The target is a TetR family transcriptional regulator from Actinomycetes.

Target sequence: MGQAGRGPRGERGAQADRILTAARKSFAERGYNGTSLRSVAQAADVDPTLVNYYFSNKAGLLKAALEPPAAFGERIAEAAEVPLEERGRAFVEAALRMWDDPATAEVLRSIILAASHEPFAMERLRSVFSAVVLRIVSASLARDEAEVRANLVSTQIVGLAMTRYVWAIEPLADIPSEQVVRLIAPTVQHYLTGALGGDISENA

Starting minibinder: SAILDKVFEEFLEEEGEALQKQNDDYKFVIKELKKAKAAGDEDKYKILQKQMIKALIEDLESLPKYAAKYEKLKKAFAAS

Predicted complex (target, then binder):
Amino acid sequence: MGQAGRGPRGERGAQADRILTAARKSFAERGYNGTSLRSVAQAADVDPTLVNYYFSNKAGLLKAALEPPAAFGERIAEAAEVPLEERGRAFVEAALRMWDDPATAEVLRSIILAASHEPFAMERLRSVFSAVVLRIVSASLARDEAEVRANLVSTQIVGLAMTRYVWAIEPLADIPSEQVVRLIAPTVQHYLTGALGGDISENA
Amino acid sequence: SAILDKVFEEFLEEEGEALQKQNDDYKFVIKELKKAKAAGDEDKYKILQKQMIKALIEDLESLPKYAAKYEKLKKAFAAS
């Protein structure tokens, strides 16, 4: 009934976040068909009516559960504003900062796992990833080949995320983040500004 | 084309604020468009314009109920 403690905006955000956390875990472990709104509400310690209030139904809950964290696009955009000659490092640092944050990493891992259960969920993840990462990186270059370059940058960021954080393959998983940045940044920078293995004279 | 530029600028005036509030990718692209225009960098502006229009068309295909709203821009882009 009342506006407990933090007011509607603050409490609403916190309750929605608890619901999404529980939902991502359930979708990742049990898939879409194995997840119910009641079980998500119970895991989130909220009234089931709040799940319907925030997300309408199970399909709406899945859609929200597959959205990247609120700061995801903003952090990529911040890296994209770094001077071009330092931007390769900035993209790798932004990616590692997100994955090195336990709360953010858990969200990202849960989204990947939830999407893996269902072809339509995987298509949703692909669409969102393409919209945010590729468009920002491509626009930051604003040149011929920008889309191909953005795709190549993504191969490194996604590959790093999968090998170091999702699969946790050693030794890469154990190398300190500062050193991983030094190892990967030159390759990412090359894809942003370097020759892409063709006749360089045609690009002058 | 001059027609595409006019239609695009009108679209930005009408919808740009709402797009920026809801979408980090459009927020970034519109910011870069403004910087290119202020710098007089026509080549960069045209590349960014093309990227944004392609993105808008892709998003309209996933949300067909908005197709009429952006149809003028889609037609102008196809004609260019």

All structures and effects on binding described here are computed, not measured.

What happens when binder edits F28Y, in helix 2, and A55Y, in helix 3, are made together?

Result: Predicted binding is far weaker than for the starting sequence, which remains the working design. Binder Phe28 sits against a largely nonpolar patch formed by target Ala77, Ala80, Ile136, Ala139 and Ser140, while binder Ala55 touches target Arg135 and makes a backbone hydrogen bond to it. The mutant cannot be placed reliably on the target. A buried hydroxyl at 28 or crowding at 55 could be responsible, but the two effects cannot be separated.

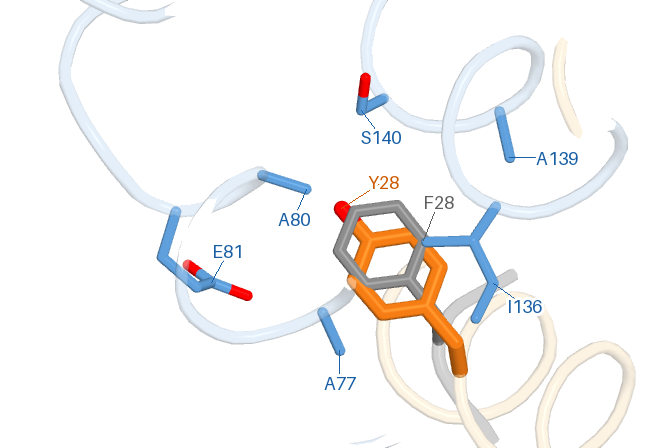
F28Y near target Ala77, Ala80, Ile136 and Ala139, with the old side chain in gray, the new one in orange and target residues in blue. These views use one predicted model apiece and draw its polar contacts as dashes; the text counts only contacts that most of the models share.

How does the binder fare with F28Q and K44E?

Result: This mutant comes out far behind in the prediction and is set aside. Glutamine puts a polar amide in place of the Phe28 ring, and K44E reverses the charge of a helix 3 residue that rests against target Ala142. No clear binding arrangement emerges, and either edit could contribute to the loss.

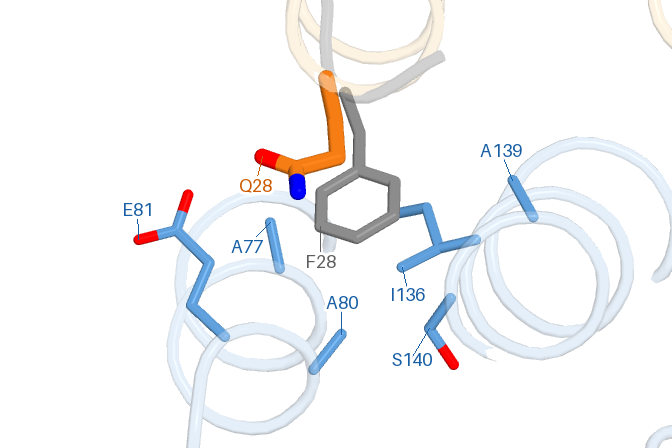
F28Q, overlaid on the working design's pose, with target Ala77, Ala80, Ile136 and Ala139.

What do I47A and K54E do in the binder's helix 3?

Result: The pair is expected to reduce affinity sharply, and neither edit is kept. Binder Ile47 lies against target loop residues Ala142 and Arg143, and binder Lys54 forms a salt bridge with target Glu147. The mutant's placement is uncertain. Alanine would plausibly cover less of the loop and glutamate would repel Glu147, though their shares of the damage are unknown.

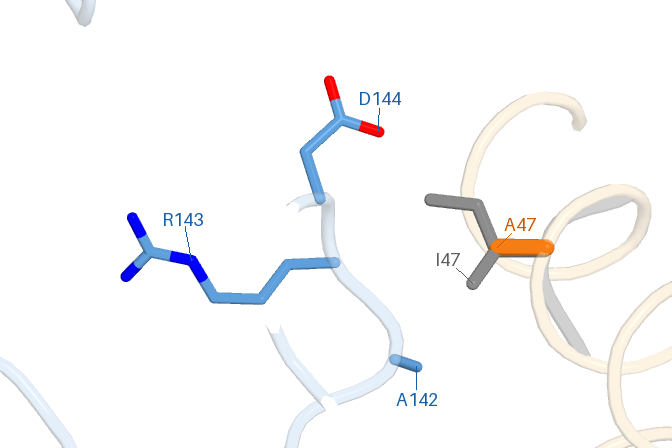
I47A, overlaid on the working design's pose, beside target Ala142, Arg143 and Asp144.

What is the effect of F28N alone?

Result: The edit is predicted to be severely damaging, so the working design keeps Phe28. No dependable complex is modelled with asparagine. This short, polar side chain probably cannot replace a ring that spans the target's Ala77 and Ile136 helices, and it would pay a price for shedding water there.

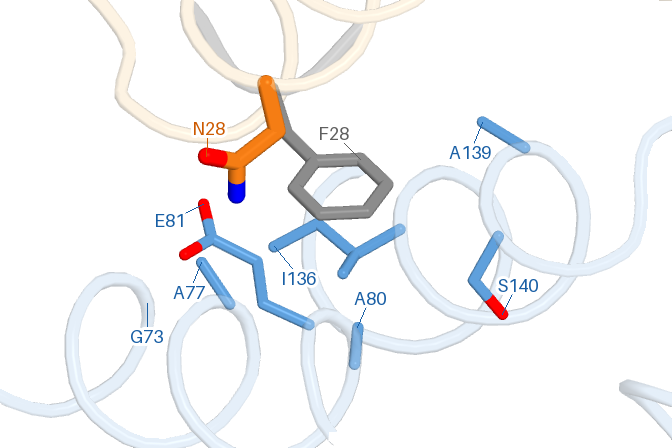
F28N, overlaid on the working design's pose, among target Ala77, Ala80, Ile136 and Ser140.

How does D25F, in the binder's helix 2, compare?

Result: It comes out ahead in the prediction and enters the working design. Asp25 touches target Ala131 and Arg135 and forms a salt bridge with the arginine, whereas Phe25 lies against Arg135 and Ile136. Covering the nonpolar isoleucine may outweigh the loss of both that salt bridge and the backbone hydrogen bond from binder Ala55. Nearby, binder Phe28 now reaches target Glu81, and binder Asp24 comes close to the like-charged target Glu74.

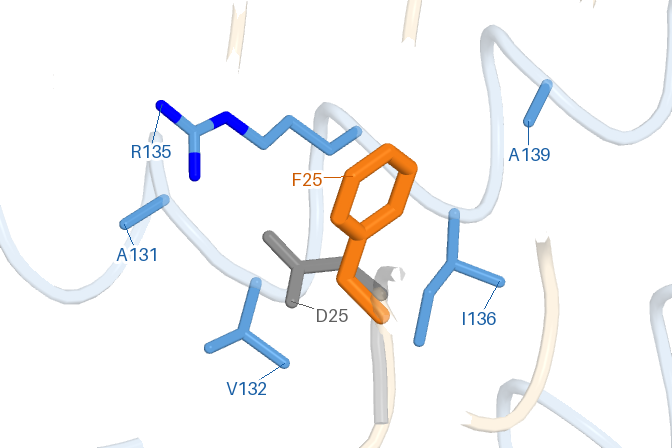
D25F with target Ala131, Val132, Arg135 and Ile136.

What follows from V-shaped, nonpolar valine at the neighboring binder position, the edit D24V?

Result: Predicted binding is stronger, and D24V is carried forward with D25F. Asp24 touches target Gly73 and Glu74 and hydrogen bonds to the Glu74 backbone, but it also brings two negative charges together. Val24 gives up the hydrogen bond, still touches both residues and adds target Ile136. Relief of repulsion and extra nonpolar packing are both likely to help.

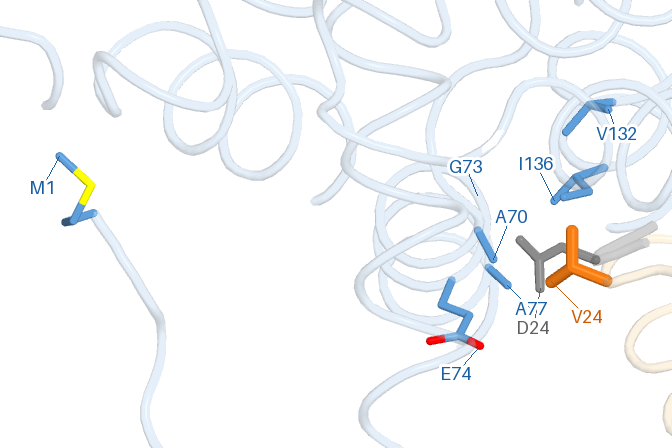
D24V near target Gly73, Glu74, Ala77 and Ile136.

With Val24 and Phe25 in the binder, what does F28D do?

Result: The mutant falls far behind in the prediction and is dropped. Phe28 contacts target Ala77, Ala80, Glu81, Ile136, Ala139 and Ser140, while the aspartate version finds no convincing fit. A short acid probably suits neither the nonpolar patch nor the negative Glu81 at its edge.

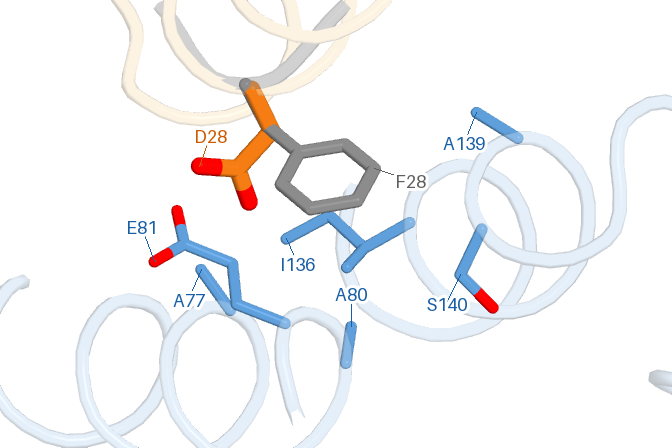
F28D, overlaid on the working design's pose, with target Ala77, Ala80, Glu81 and Ile136.

What comes of combining E32Q in binder helix 2 with Y70I in helix 4?

Result: Together they are expected to enhance affinity, and both join the working design. Glu32 has no lasting contact with the target, but Gln32 hydrogen bonds to target Glu81, and binder Lys35 gains a salt bridge to the same residue. Position 70 makes no consistent contact as either tyrosine or isoleucine. Removing a negative charge near Glu81 is a plausible explanation, but neither edit is tested alone, so the credit belongs to the pair.

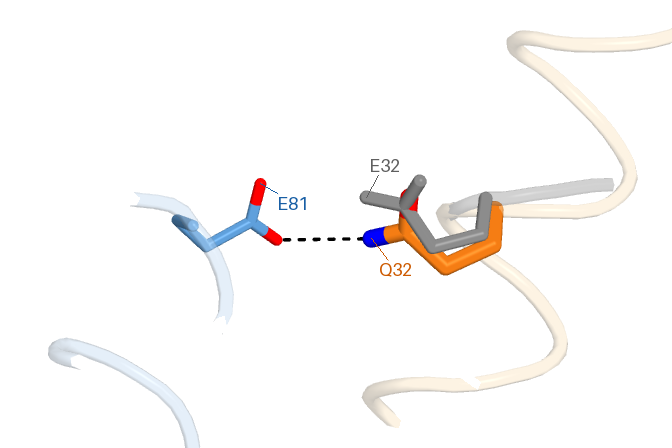
E32Q beside target Glu81.

How does the binder respond to an acid at position 25, through F25E?

Result: Predicted binding is weaker, so Phe25 stays. Glu25 retains the ring's contacts with target Arg135 and Ile136 and also touches Ala131 and Val132, while binder Val24 loses Ile136. Touching more residues need not help: both aspartate and glutamate trail phenylalanine here, which suggests that this surface prefers a nonpolar partner.

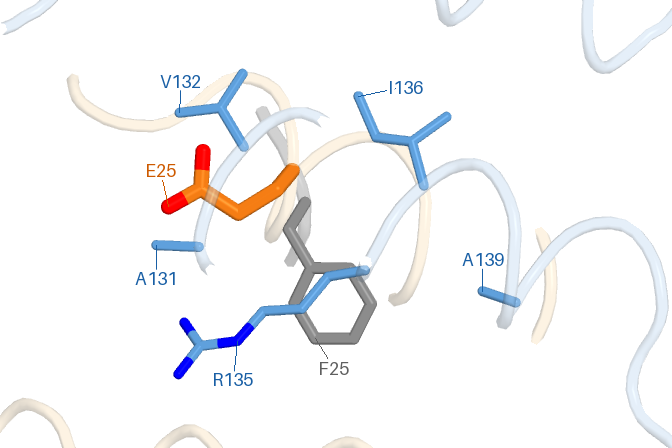
F25E with target Ala131, Val132, Arg135 and Ile136.

What does I3L change in the binder's helix 1?

Result: The edit is predicted to be tolerated, with essentially no change, and is not adopted. Neither isoleucine nor leucine at this position engages the target steadily. A salt bridge between binder Lys27 and target Glu74 disappears at no evident cost, and the contacts do not show why it goes.

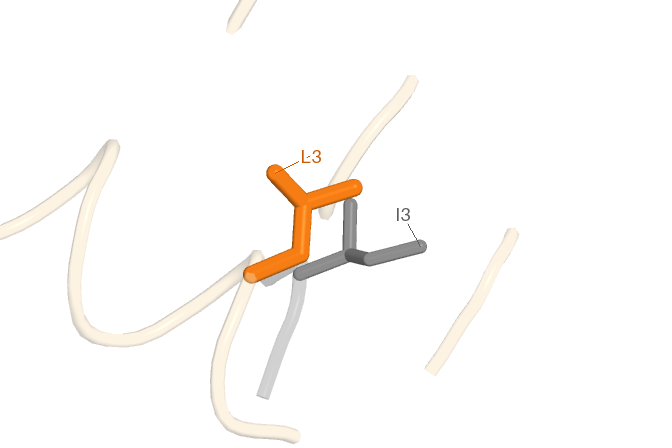
I3L, with no target residue close enough to be drawn.

What does F28D do now that the binder also carries Gln32 and Ile70?

Result: It is again predicted to be highly damaging and is rejected. The ring that covers the patch around target Ala80 and Ile136 is gone, and the mutant has no well-defined position. The added polar contacts to target Glu81 apparently cannot compensate.

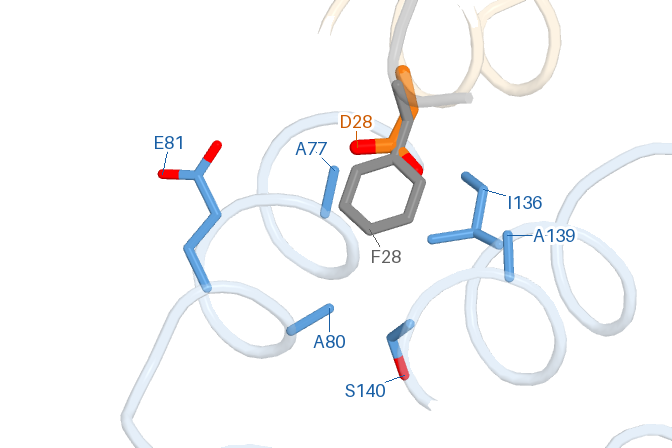
F28D among target Ala80, Glu81, Ile136 and Ala139.

How does a larger aromatic side chain, F28W, fare at this binder position?

Result: Predicted binding is much weaker, and Phe28 is retained. Trp28 still lies on target Ala77, Ala80, Ile136, Ala139 and Ser140, but no longer touches Glu81. That glutamate also loses its packing with binder Lys31 and its salt bridge with binder Lys35, and binder Val24 parts from target Ile136. The bulkier ring seems to disturb the seating of helix 2, so size probably matters as well as nonpolar character.

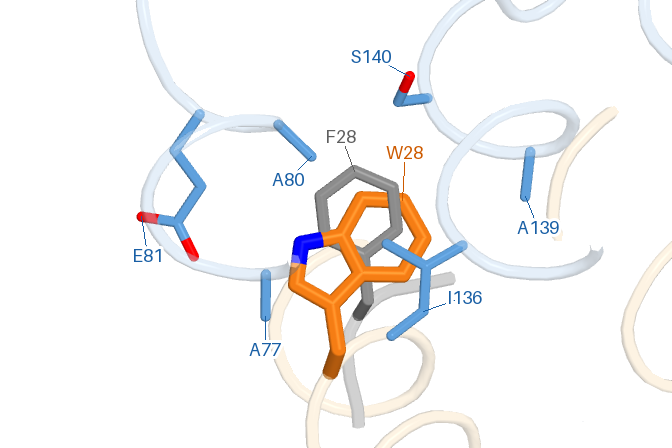
F28W with target Ala77, Ala80, Glu81, Ile136 and Ser140.

What happens when Q22D adds a negative charge to binder helix 1?

Result: The mutant comes out about level in the prediction, leaving the working design unchanged. Neither Gln22 nor Asp22 keeps up a contact with the target, which probably explains why the charge matters little.

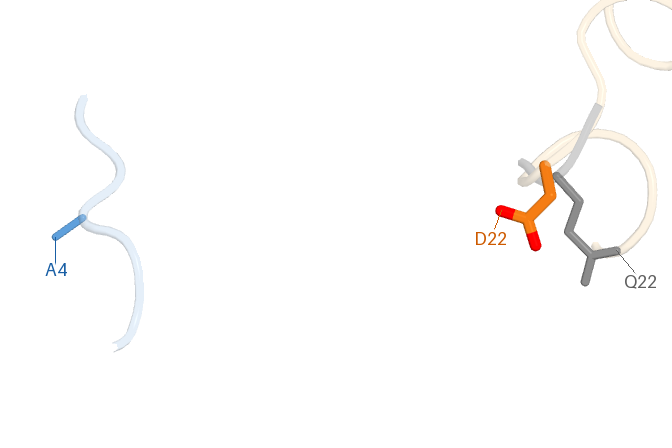
Q22D with target Ala4.

What is the effect of a positive charge at binder position 32, through Q32R?

Result: The edit is expected to reduce affinity, so Gln32 stays. In place of glutamine's hydrogen bond to target Glu81, Arg32 forms a salt bridge with it and a hydrogen bond to the backbone of target Ala80. However, it also approaches the positive target Arg87, while binder Phe28 and Lys31 stop packing against Glu81 and binder Lys35 loses its salt bridge. Repulsion and displaced neighbors may cost more than the new bonds return.

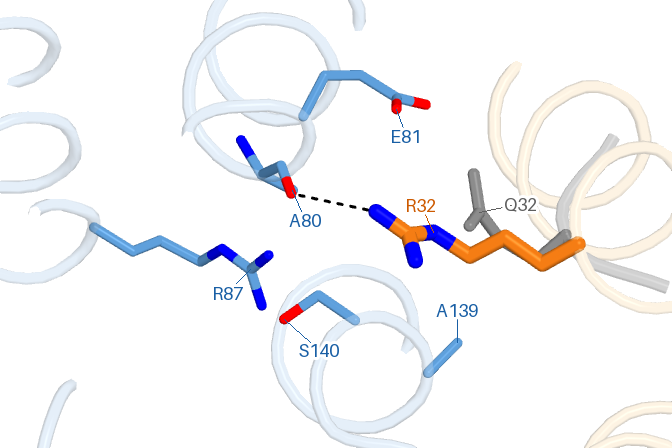
Q32R near target Ala80, Glu81 and Arg87.

How does D59A, in the binder's helix 3, compare with the working design?

Result: It lands far behind in the prediction and is discarded. Asp59 forms a salt bridge with target Arg135, whereas alanine holds no stable contact. Binder Val24 also loses target Ile136, and binder Gln32 its hydrogen bond to target Glu81. These losses on another helix suggest that the salt bridge helps position the whole binder.

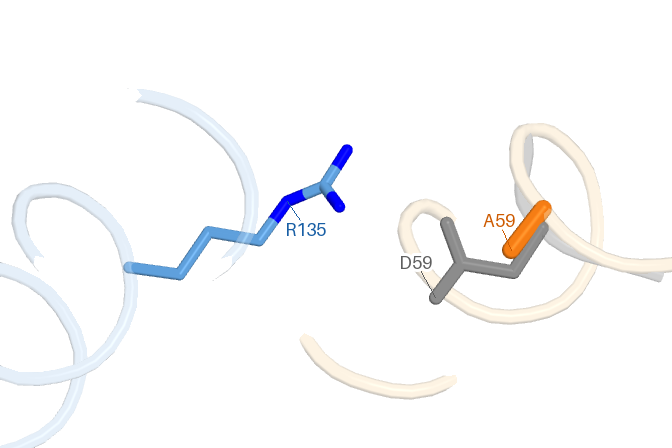
D59A beside target Arg135.

What about a large side chain at the same position, D59Y?

Result: A steep drop in affinity is predicted, and the binder keeps Asp59. Tyr59 only grazes target Lys63, and the salt bridge to target Arg135 is gone. Binder Val24 and Gln32 lose the same contacts as with alanine, and binder Lys27 separates from target Glu74. Since small and large neutral residues both fare badly, the negative charge is probably what counts.

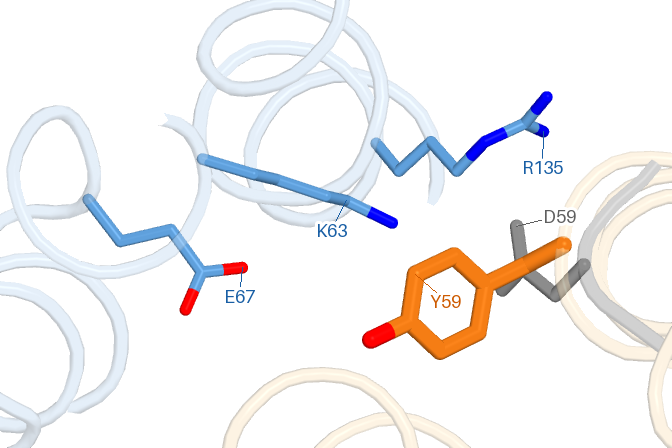
D59Y with target Lys63, Glu67 and Arg135.

What does V24R do in the binder's helix 2?

Result: This mutant comes out behind in the prediction, so Val24 remains. Arg24 keeps valine's contacts with target Gly73, Glu74 and Ile136, adds Ala77 and forms a salt bridge with Glu74, but binder Gln32 loses its hydrogen bond to target Glu81. The local contacts do not explain the decline, though that distant loss or the cost of confining a long, charged side chain may contribute.

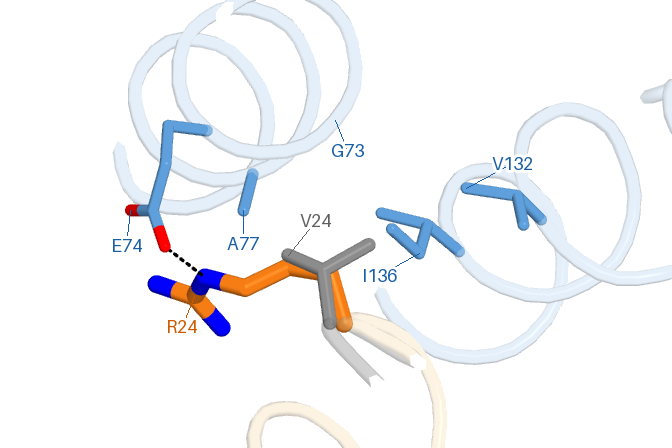
V24R near target Gly73, Glu74, Ala77 and Ile136.

The best design in the series carries D24V, D25F, E32Q and Y70I. It comes out far ahead of the start in the prediction, with a confidently modelled interface.

Final sequence: SAILDKVFEEFLEEEGEALQKQNVFYKFVIKQLKKAKAAGDEDKYKILQKQMIKALIEDLESLPKYAAKIEKLKKAFAAS

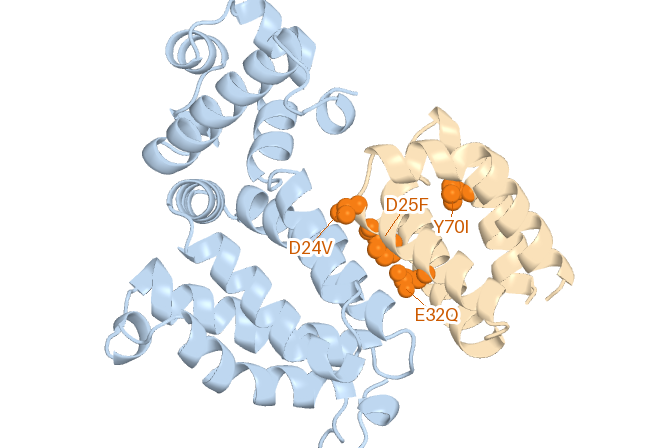
The whole final complex, with the target in pale blue, the binder in pale orange and the side chains that differ from the start as orange spheres.

The predictions favor a binder that covers the nonpolar surface around target Ile136 and matches the charges at its rim. On binder helix 2, this means phenylalanine at 28, a compact nonpolar residue such as valine at 24, and phenylalanine in preference to an acid at 25. Neutral glutamine at 32, introduced together with Ile70, joins binder Lys31 and Lys35 around target Glu81. On helix 3, the predictions strongly favor aspartate at 59, which pairs with target Arg135 alongside binder Glu58. Binder Ile47 on the target loop and Lys54 opposite target Glu147 also look worth keeping, although they are only tested together.

The predictions argue against small polar, acidic or oversized side chains at binder position 28, against removing the charge at 59, and against arginine at 24 or 32, even where it offers a new salt bridge.